Antibody Fv mutants against a DUF2188 protein

The target is a DUF2188 domain-containing protein from Mesorhizobium.

Target sequence: MGHVRYFISKTGDQWLVRFDGKDYPYSAYTEAVRAAVKAASSVSATGYGAEVLVQGVDGKWRTEWPID

Starting template, with heavy (HC) and light (LC) chains each numbered sequentially: VH: EVQLVQSGAEVKKPGASVKVSCKASGYTRTINLMHWVRQAPGQGLEWIGGIYLDLGSTKYRRKFQGRVTMTADTSTSTVYMELSSLRSEDTAVYYCTRLSPVDNLLLLTYWGQGTLVTVSS VL: DVQVTQSPSSLSASVGDRVTITCRSSQSLTDSYGNNLLSWYLHKPGKAPQLLIYGASNRLSGVPDRFSGSGSGTDFTLTISSLQPEDFATYYCLQYQFGTYTFGQGTKVEIK

All structures and binding outcomes here are computed predictions, and none comes from an experiment.

1. What follows from glutamate in place of HC Leu33 and isoleucine in place of LC Gln97? Computed binding drops sharply. In the template, HC Leu33 of CDR-H1 rests on target Tyr48 and hydrogen-bonds to it through the backbone, while LC Gln97 only grazes target Ala45. The mutant cannot be placed reliably, but a charge probably suits that aromatic ring poorly.

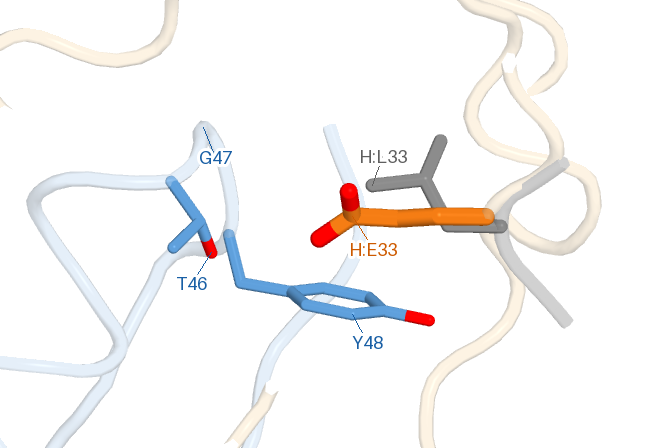
Glutamate in place of HC Leu33 near target Tyr48, with the old side chain gray, the new one orange and target residues blue. The close-ups each come from a single predicted structure, whose polar contacts are dashed; some don't hold up in repeat predictions, and the text doesn't count them.

2. How does CDR-L3 take methionine in place of LC Tyr96, phenylalanine in place of LC Gln97 and glutamine in place of LC Tyr101? The predicted effect is strongly negative, leaving the binding mode uncertain. LC Tyr96 lies against target Thr46 in the template and LC Tyr101 brushes it, so losing both rings may uncover that threonine.

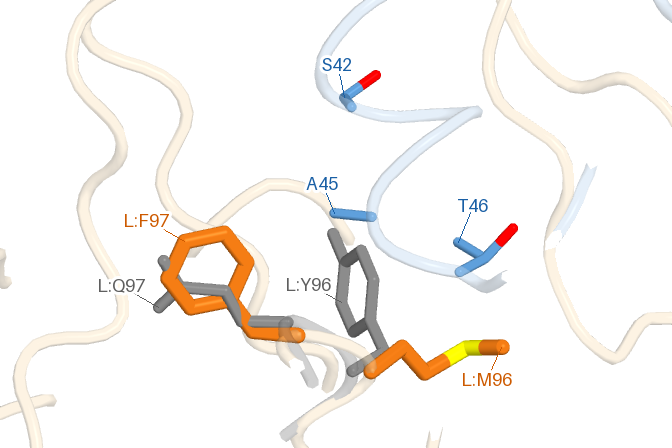
Methionine at LC 96 and phenylalanine at LC 97, beside target Ser42, Ala45 and Thr46.

3. What about asparagine in place of HC Leu99 and valine in place of HC Leu105, both in CDR-H3? The modelled interaction gets much weaker. The leucines cover target Tyr48 and Ala39, respectively. No dependable structure emerges, though polar asparagine and shorter valine could each give up nonpolar contact.

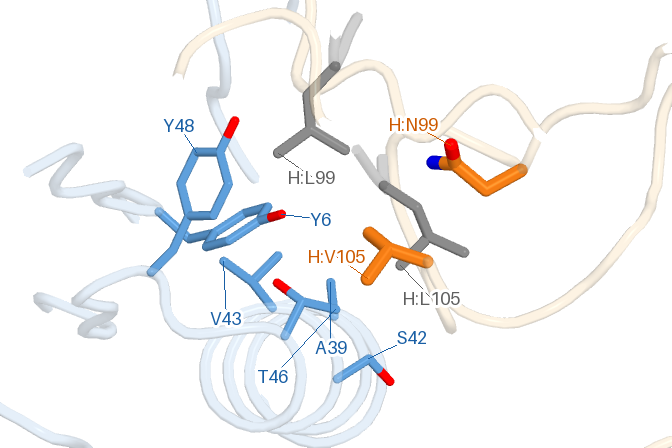
Asparagine at HC 99 and valine at HC 105, with target Ala39 and Tyr48.

4. What do valine in place of LC Tyr33, histidine in place of LC Asn35 and phenylalanine in place of LC Gln97 do? They are predicted to be very damaging. In the template's CDR-L1, LC Tyr33 meets target Val37, Ser41 and Trp65, hydrogen-bonding to the last, and LC Asn35 bonds to target Ser41 and the Lys38 backbone. This network plausibly suffers, although the mutant's position is unresolved.

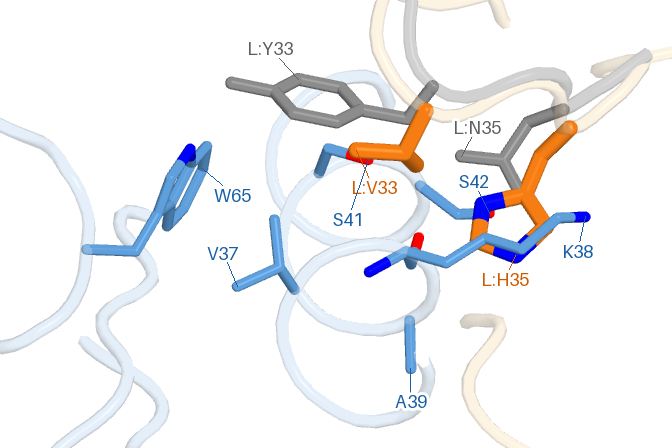
Valine at LC 33 and histidine at LC 35, near target Lys38, Ser41 and Trp65.

5. How does a mutant fare with histidine in place of HC Tyr52, phenylalanine in place of HC Leu55, leucine in place of HC Asn104 and asparagine in place of LC Tyr33? Computed binding falls steeply. The original residues touch widely spread target sites, including Tyr48, Met1, Tyr24 and Trp65. With no trustworthy model of the complex, the contacts cannot single out a cause.

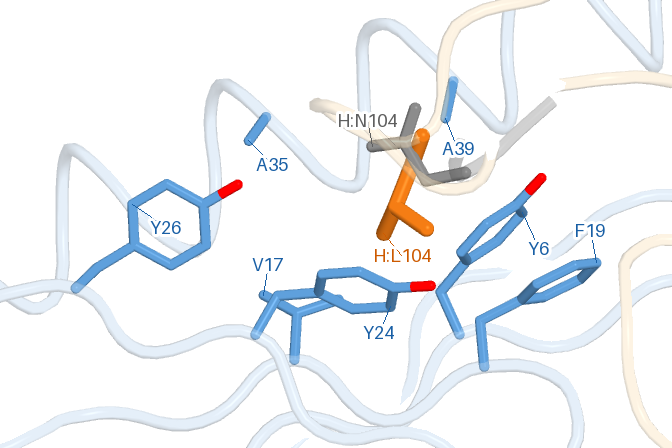
Leucine at HC 104, among target Tyr6, Phe19 and Tyr24.

6. What comes of glycine in place of HC Ser57 and tyrosine in place of LC Leu37? The pair is predicted to weaken binding. HC 57 has no lasting contact either way. The tyrosine keeps leucine's contact with target Ser42 and adds target Ala45 and a hydrogen bond to the Ser41 backbone. However, HC Leu106 loses target Tyr48, which may offset those gains.

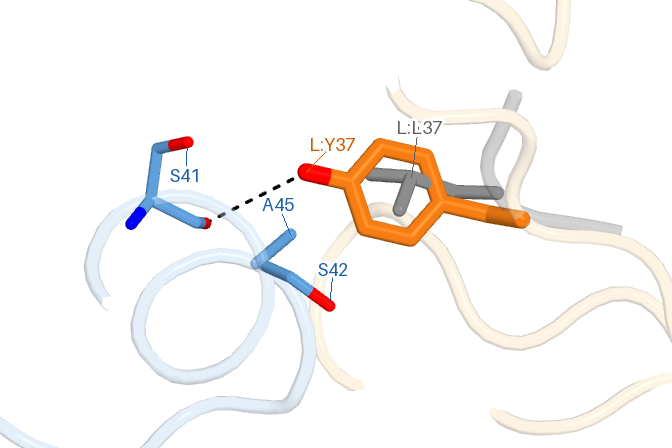
Tyrosine at LC 37, beside target Ser41, Ser42 and Ala45.

7. What happens with isoleucine in place of HC Leu106 and phenylalanine in place of LC Gln97? The modelled interaction becomes far weaker, with no settled arrangement. In the template, HC Leu106 nestles among target Phe19, Val43 and Tyr48, where branching nearer the backbone might fit badly. The phenylalanine, shared with mutants 2 and 4, could also be responsible.

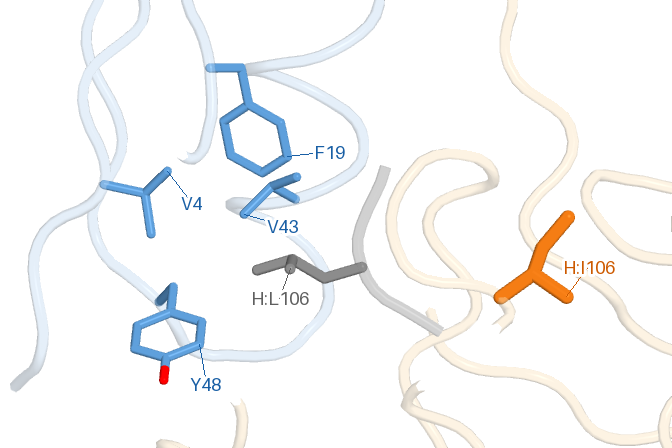
Isoleucine at HC 106, near target Phe19, Val43 and Tyr48.

8. What is the effect of tryptophan in place of HC Leu99, glutamate in place of LC Gly34 and valine in place of LC Gly99? They are predicted to weaken binding greatly. In the template, HC Leu99 touches target Tyr48, LC Gly34 skims target Lys38, and LC Gly99 bonds backbone to backbone with target Ala45. Each replacement is larger, suggesting crowding, but no reliable structure confirms it.

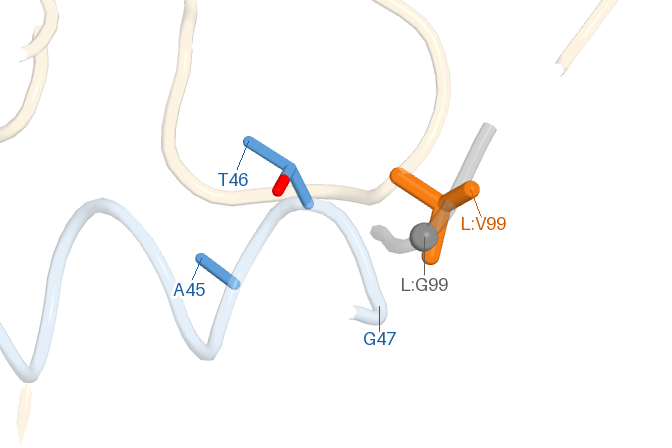
Valine at LC 99, beside target Ala45, Thr46 and Gly47.

9. What follows from phenylalanine in place of HC Leu33, leucine in place of HC Asn104 and serine in place of LC Phe98? Computed binding goes up, and this mutant becomes the template. HC Leu104 keeps the backbone bond to target Tyr6 and extends its packing from target Tyr24 to Tyr6, Phe19, Ala35 and Ala39, a hydrophobic patch that probably prefers leucine to an amide. HC Phe33 loses its backbone bond to target Tyr48 but stays against it and reaches target Val4. LC Ser98 adds a backbone bond to target Ala45, so any of the three may contribute.

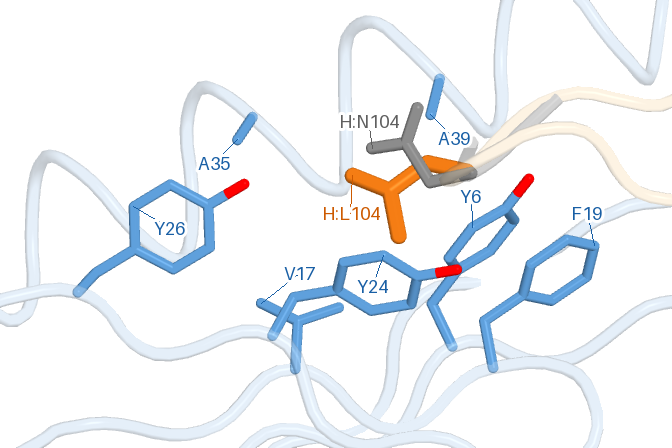
Leucine at HC 104, among target Tyr6, Phe19, Tyr24 and Ala35.

10. What about lysine in place of HC Asp103, aspartate in place of HC Leu104 and serine in place of LC Tyr101? The predicted effect is severely negative, and the mutant's placement is unclear. In the template, HC Asp103 bonds to target Tyr24 through its backbone and LC Tyr101 grazes target Thr46. The likeliest difficulty is putting a carboxylate into the hydrophobic patch around HC 104.

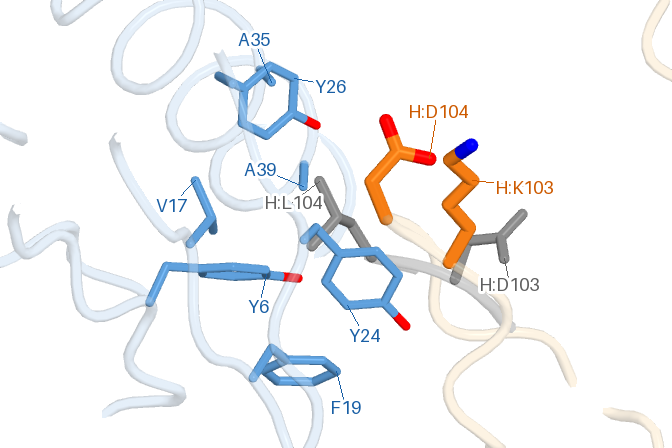
Lysine at HC 103 and aspartate at HC 104, near target Tyr6, Phe19 and Tyr24.

11. How does the Fv respond to tyrosine in place of both HC Pro101 and HC Leu106, leucine in place of HC Asp103 and phenylalanine in place of LC Tyr33? Computed binding goes far down, and no convincing complex forms. HC Pro101 and Leu106 both adjoin target Phe19, where two new rings might clash. Phenylalanine also lacks tyrosine's hydroxyl, the likely hydrogen-bond partner of target Trp65.

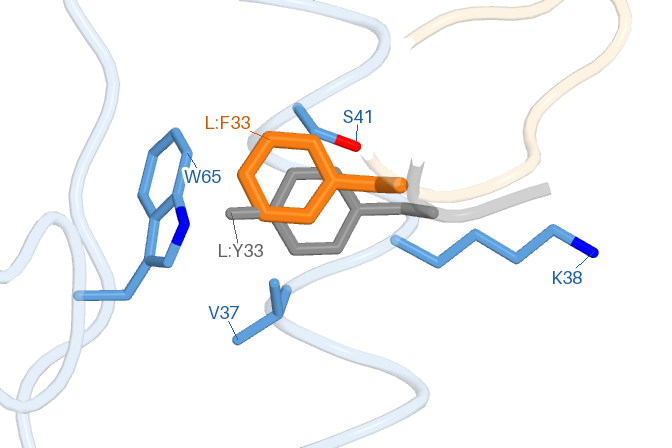
Phenylalanine at LC 33, with target Val37, Lys38, Ser41 and Trp65.

12. What do asparagine in place of LC Asp31, arginine in place of LC Tyr33 and serine in place of LC Tyr96 bring? They are predicted to be highly damaging. LC 31 loses its hydrogen bond to target Ser41, the arginine only skims target Val37, Ser41 and Trp65, and the serine scarcely reaches target Thr46. Backbone bonds to target Tyr24 and Ala45 also vanish. Gains elsewhere, including a salt bridge from HC Arg98 to target Asp20, apparently cannot compensate.

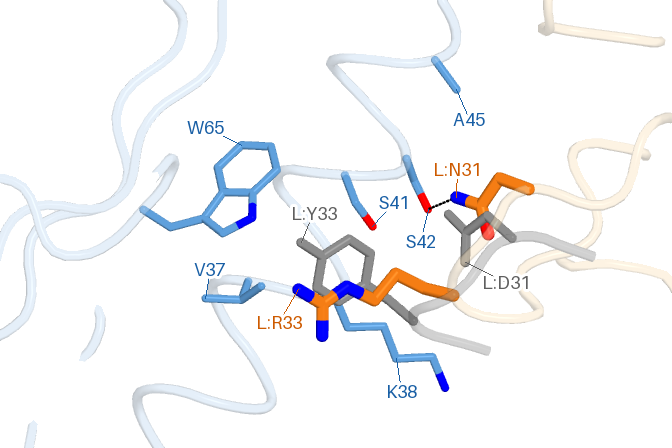
Asparagine at LC 31 and arginine at LC 33, near target Val37, Ser41 and Trp65.

13. What results from glycine in place of HC Leu106 and leucine in place of LC Tyr96? The modelled interaction weakens drastically. The new geometry is uncertain, but glycine presumably leaves a gap beside target Phe19 and Val43, and leucine may cover target Thr46 less well than a ring does.

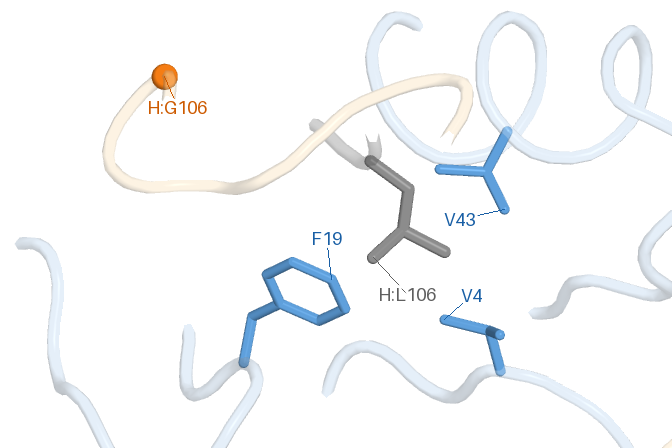
Glycine at HC 106, with target Val4, Phe19 and Val43.

14. What happens with aspartate in place of HC Leu55, proline in place of HC Ser100 and glycine in place of HC Asp103? The predicted effect is strongly negative. HC 55 leaves target Gly2, HC Gly103 retains the backbone bond to target Tyr24, and HC Ile31 gains target Val4 and Phe19. These contacts hardly explain the drop. HC 100 has no steady target partner before or after, but proline might strain CDR-H3.

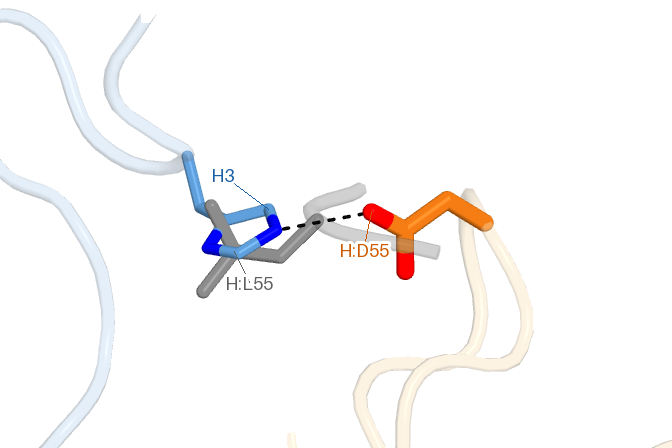
Aspartate at HC 55, with target His3.

15. How does serine in place of HC Arg29 fare alongside aspartate in place of HC Leu55? The pair is predicted to strengthen binding, and both enter the template. Unlike the unengaged arginine, HC Ser29 hydrogen-bonds to target Asp20. HC Thr30 now does too, and HC Ile31 settles on target Phe19. HC Asp55 only brushes target Met1 and Gly2, so a closer fit of CDR-H1 seems the likelier explanation, though neither mutation is tested alone.

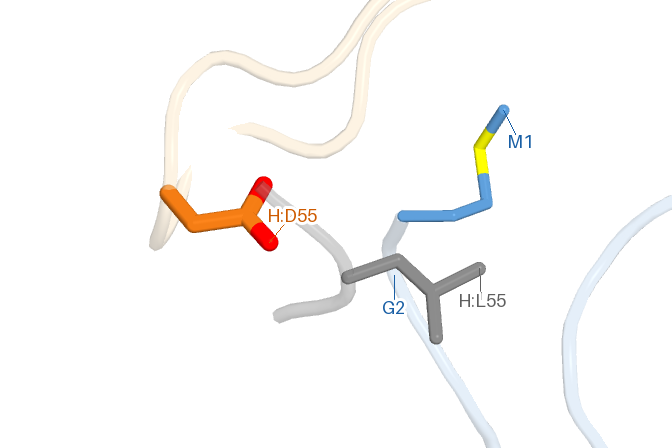
Aspartate at HC 55, with target Met1 and Gly2.

16. What comes of glycine in place of HC Asp103, tryptophan in place of both HC Leu105 and LC Gly34, and glutamine in place of LC Leu37? The modelled interaction gets stronger, and the template takes all four. HC Trp105 spreads from target Ala39 to Lys38 and Ser42. LC Gln37 gives up target Ala45 but hydrogen-bonds to the side chain and backbone of target Ser42. Broader cover and polar pairing may both suit this helix. HC Gly103 keeps the bond to target Tyr24, and LC 34 still only grazes target Lys38. With HC Asp55 and Gly103 both accommodated, proline becomes the main suspect in mutant 14.

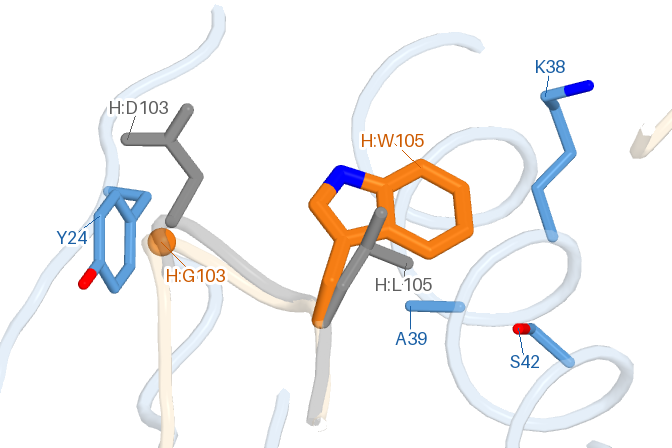
Glycine at HC 103 and tryptophan at HC 105, near target Tyr24, Lys38, Ala39 and Ser42.

17. What about serine in place of both HC Ile31 and LC Gly99, leucine in place of HC Phe33 and glutamate in place of HC Trp105? Computed binding goes down. HC 31 trades packing against target Val4, Phe19 and Asp20 for a hydrogen bond to target Tyr48, and HC 33 loses target Gly2 and Val4. HC Glu105 offers only a hydrogen bond to target Ser42, while LC Ser99 adds one to the target Gly47 backbone. The new bonds seemingly fail to repay the lost packing.

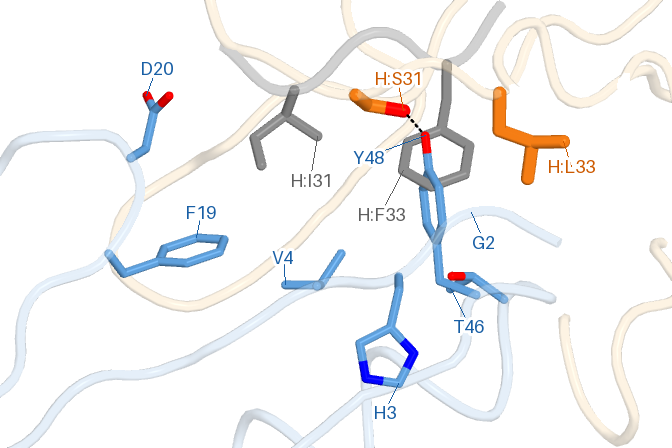
Serine at HC 31 and leucine at HC 33, near target Val4, Phe19 and Tyr48.

18. What follows from tyrosine in place of HC Gly50, valine in place of both HC Leu106 and LC Gly99, and aspartate in place of LC Asn35? The set is predicted to be very damaging. HC Tyr50 meets target Tyr48, LC Asp35 swaps hydrogen bonds to target Lys38 for a salt bridge, and LC 99 shifts its backbone bond from target Ala45 to Thr46. The losses may matter more: HC Val106 misses target Val43, HC Lys59 releases target Thr46 and Tyr48, and LC Asp31 loses its bond to target Ser41.

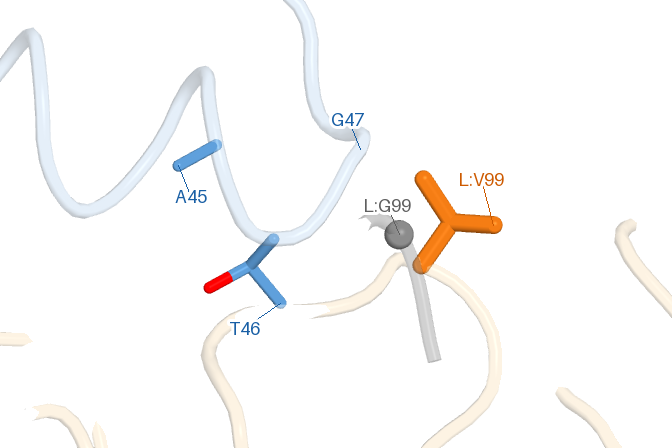
Valine at LC 99, near target Ala45, Thr46 and Gly47.

The best design overall is mutant 16, which also carries the mutations of mutants 9 and 15 and is predicted to bind far better than the start: VH: EVQLVQSGAEVKKPGASVKVSCKASGYTSTINFMHWVRQAPGQGLEWIGGIYLDDGSTKYRRKFQGRVTMTADTSTSTVYMELSSLRSEDTAVYYCTRLSPVGLWLLLTYWGQGTLVTVSS VL: DVQVTQSPSSLSASVGDRVTITCRSSQSLTDSYWNNQLSWYLHKPGKAPQLLIYGASNRLSGVPDRFSGSGSGTDFTLTISSLQPEDFATYYCLQYQSGTYTFGQGTKVEIK

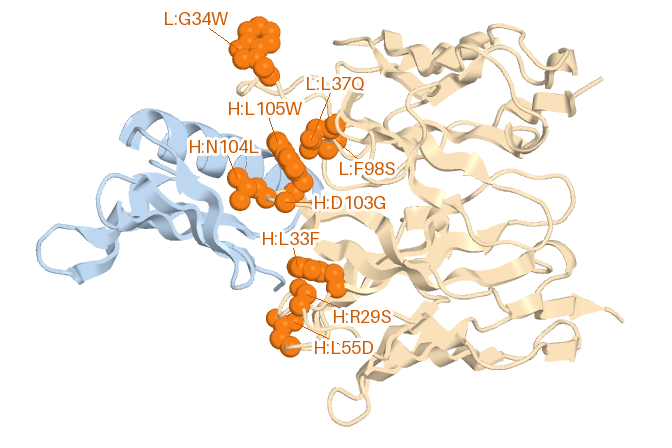
The whole final complex, with the target pale blue, the Fv pale orange and side chains that differ from the start as orange spheres.

The predictions favor hydrophobic side chains over the target's strands and adjoining helix: leucine at HC 104 by target Tyr6 and Tyr24, leucine at HC 106 by target Phe19 and Val43, and a broad ring at HC 105 over target Lys38, Ala39 and Ser42. HC Ile31, Phe33 and Leu99 extend this cover to target Val4 and Tyr48, while LC Tyr33 and Tyr96 meet target Trp65 and Thr46, respectively. Polar side chains are favored where partners are available: HC Ser29 at target Asp20, and LC Asp31, Asn35 and Gln37 at target Ser41, Lys38 and Ser42.

The predictions disfavor acidic residues at HC 33, 104 or 105, proline at HC 100, and replacement of HC Leu106 or LC Tyr33, Tyr96 or Gly99. Because every mutant combines mutations, each of these single-position preferences remains an inference.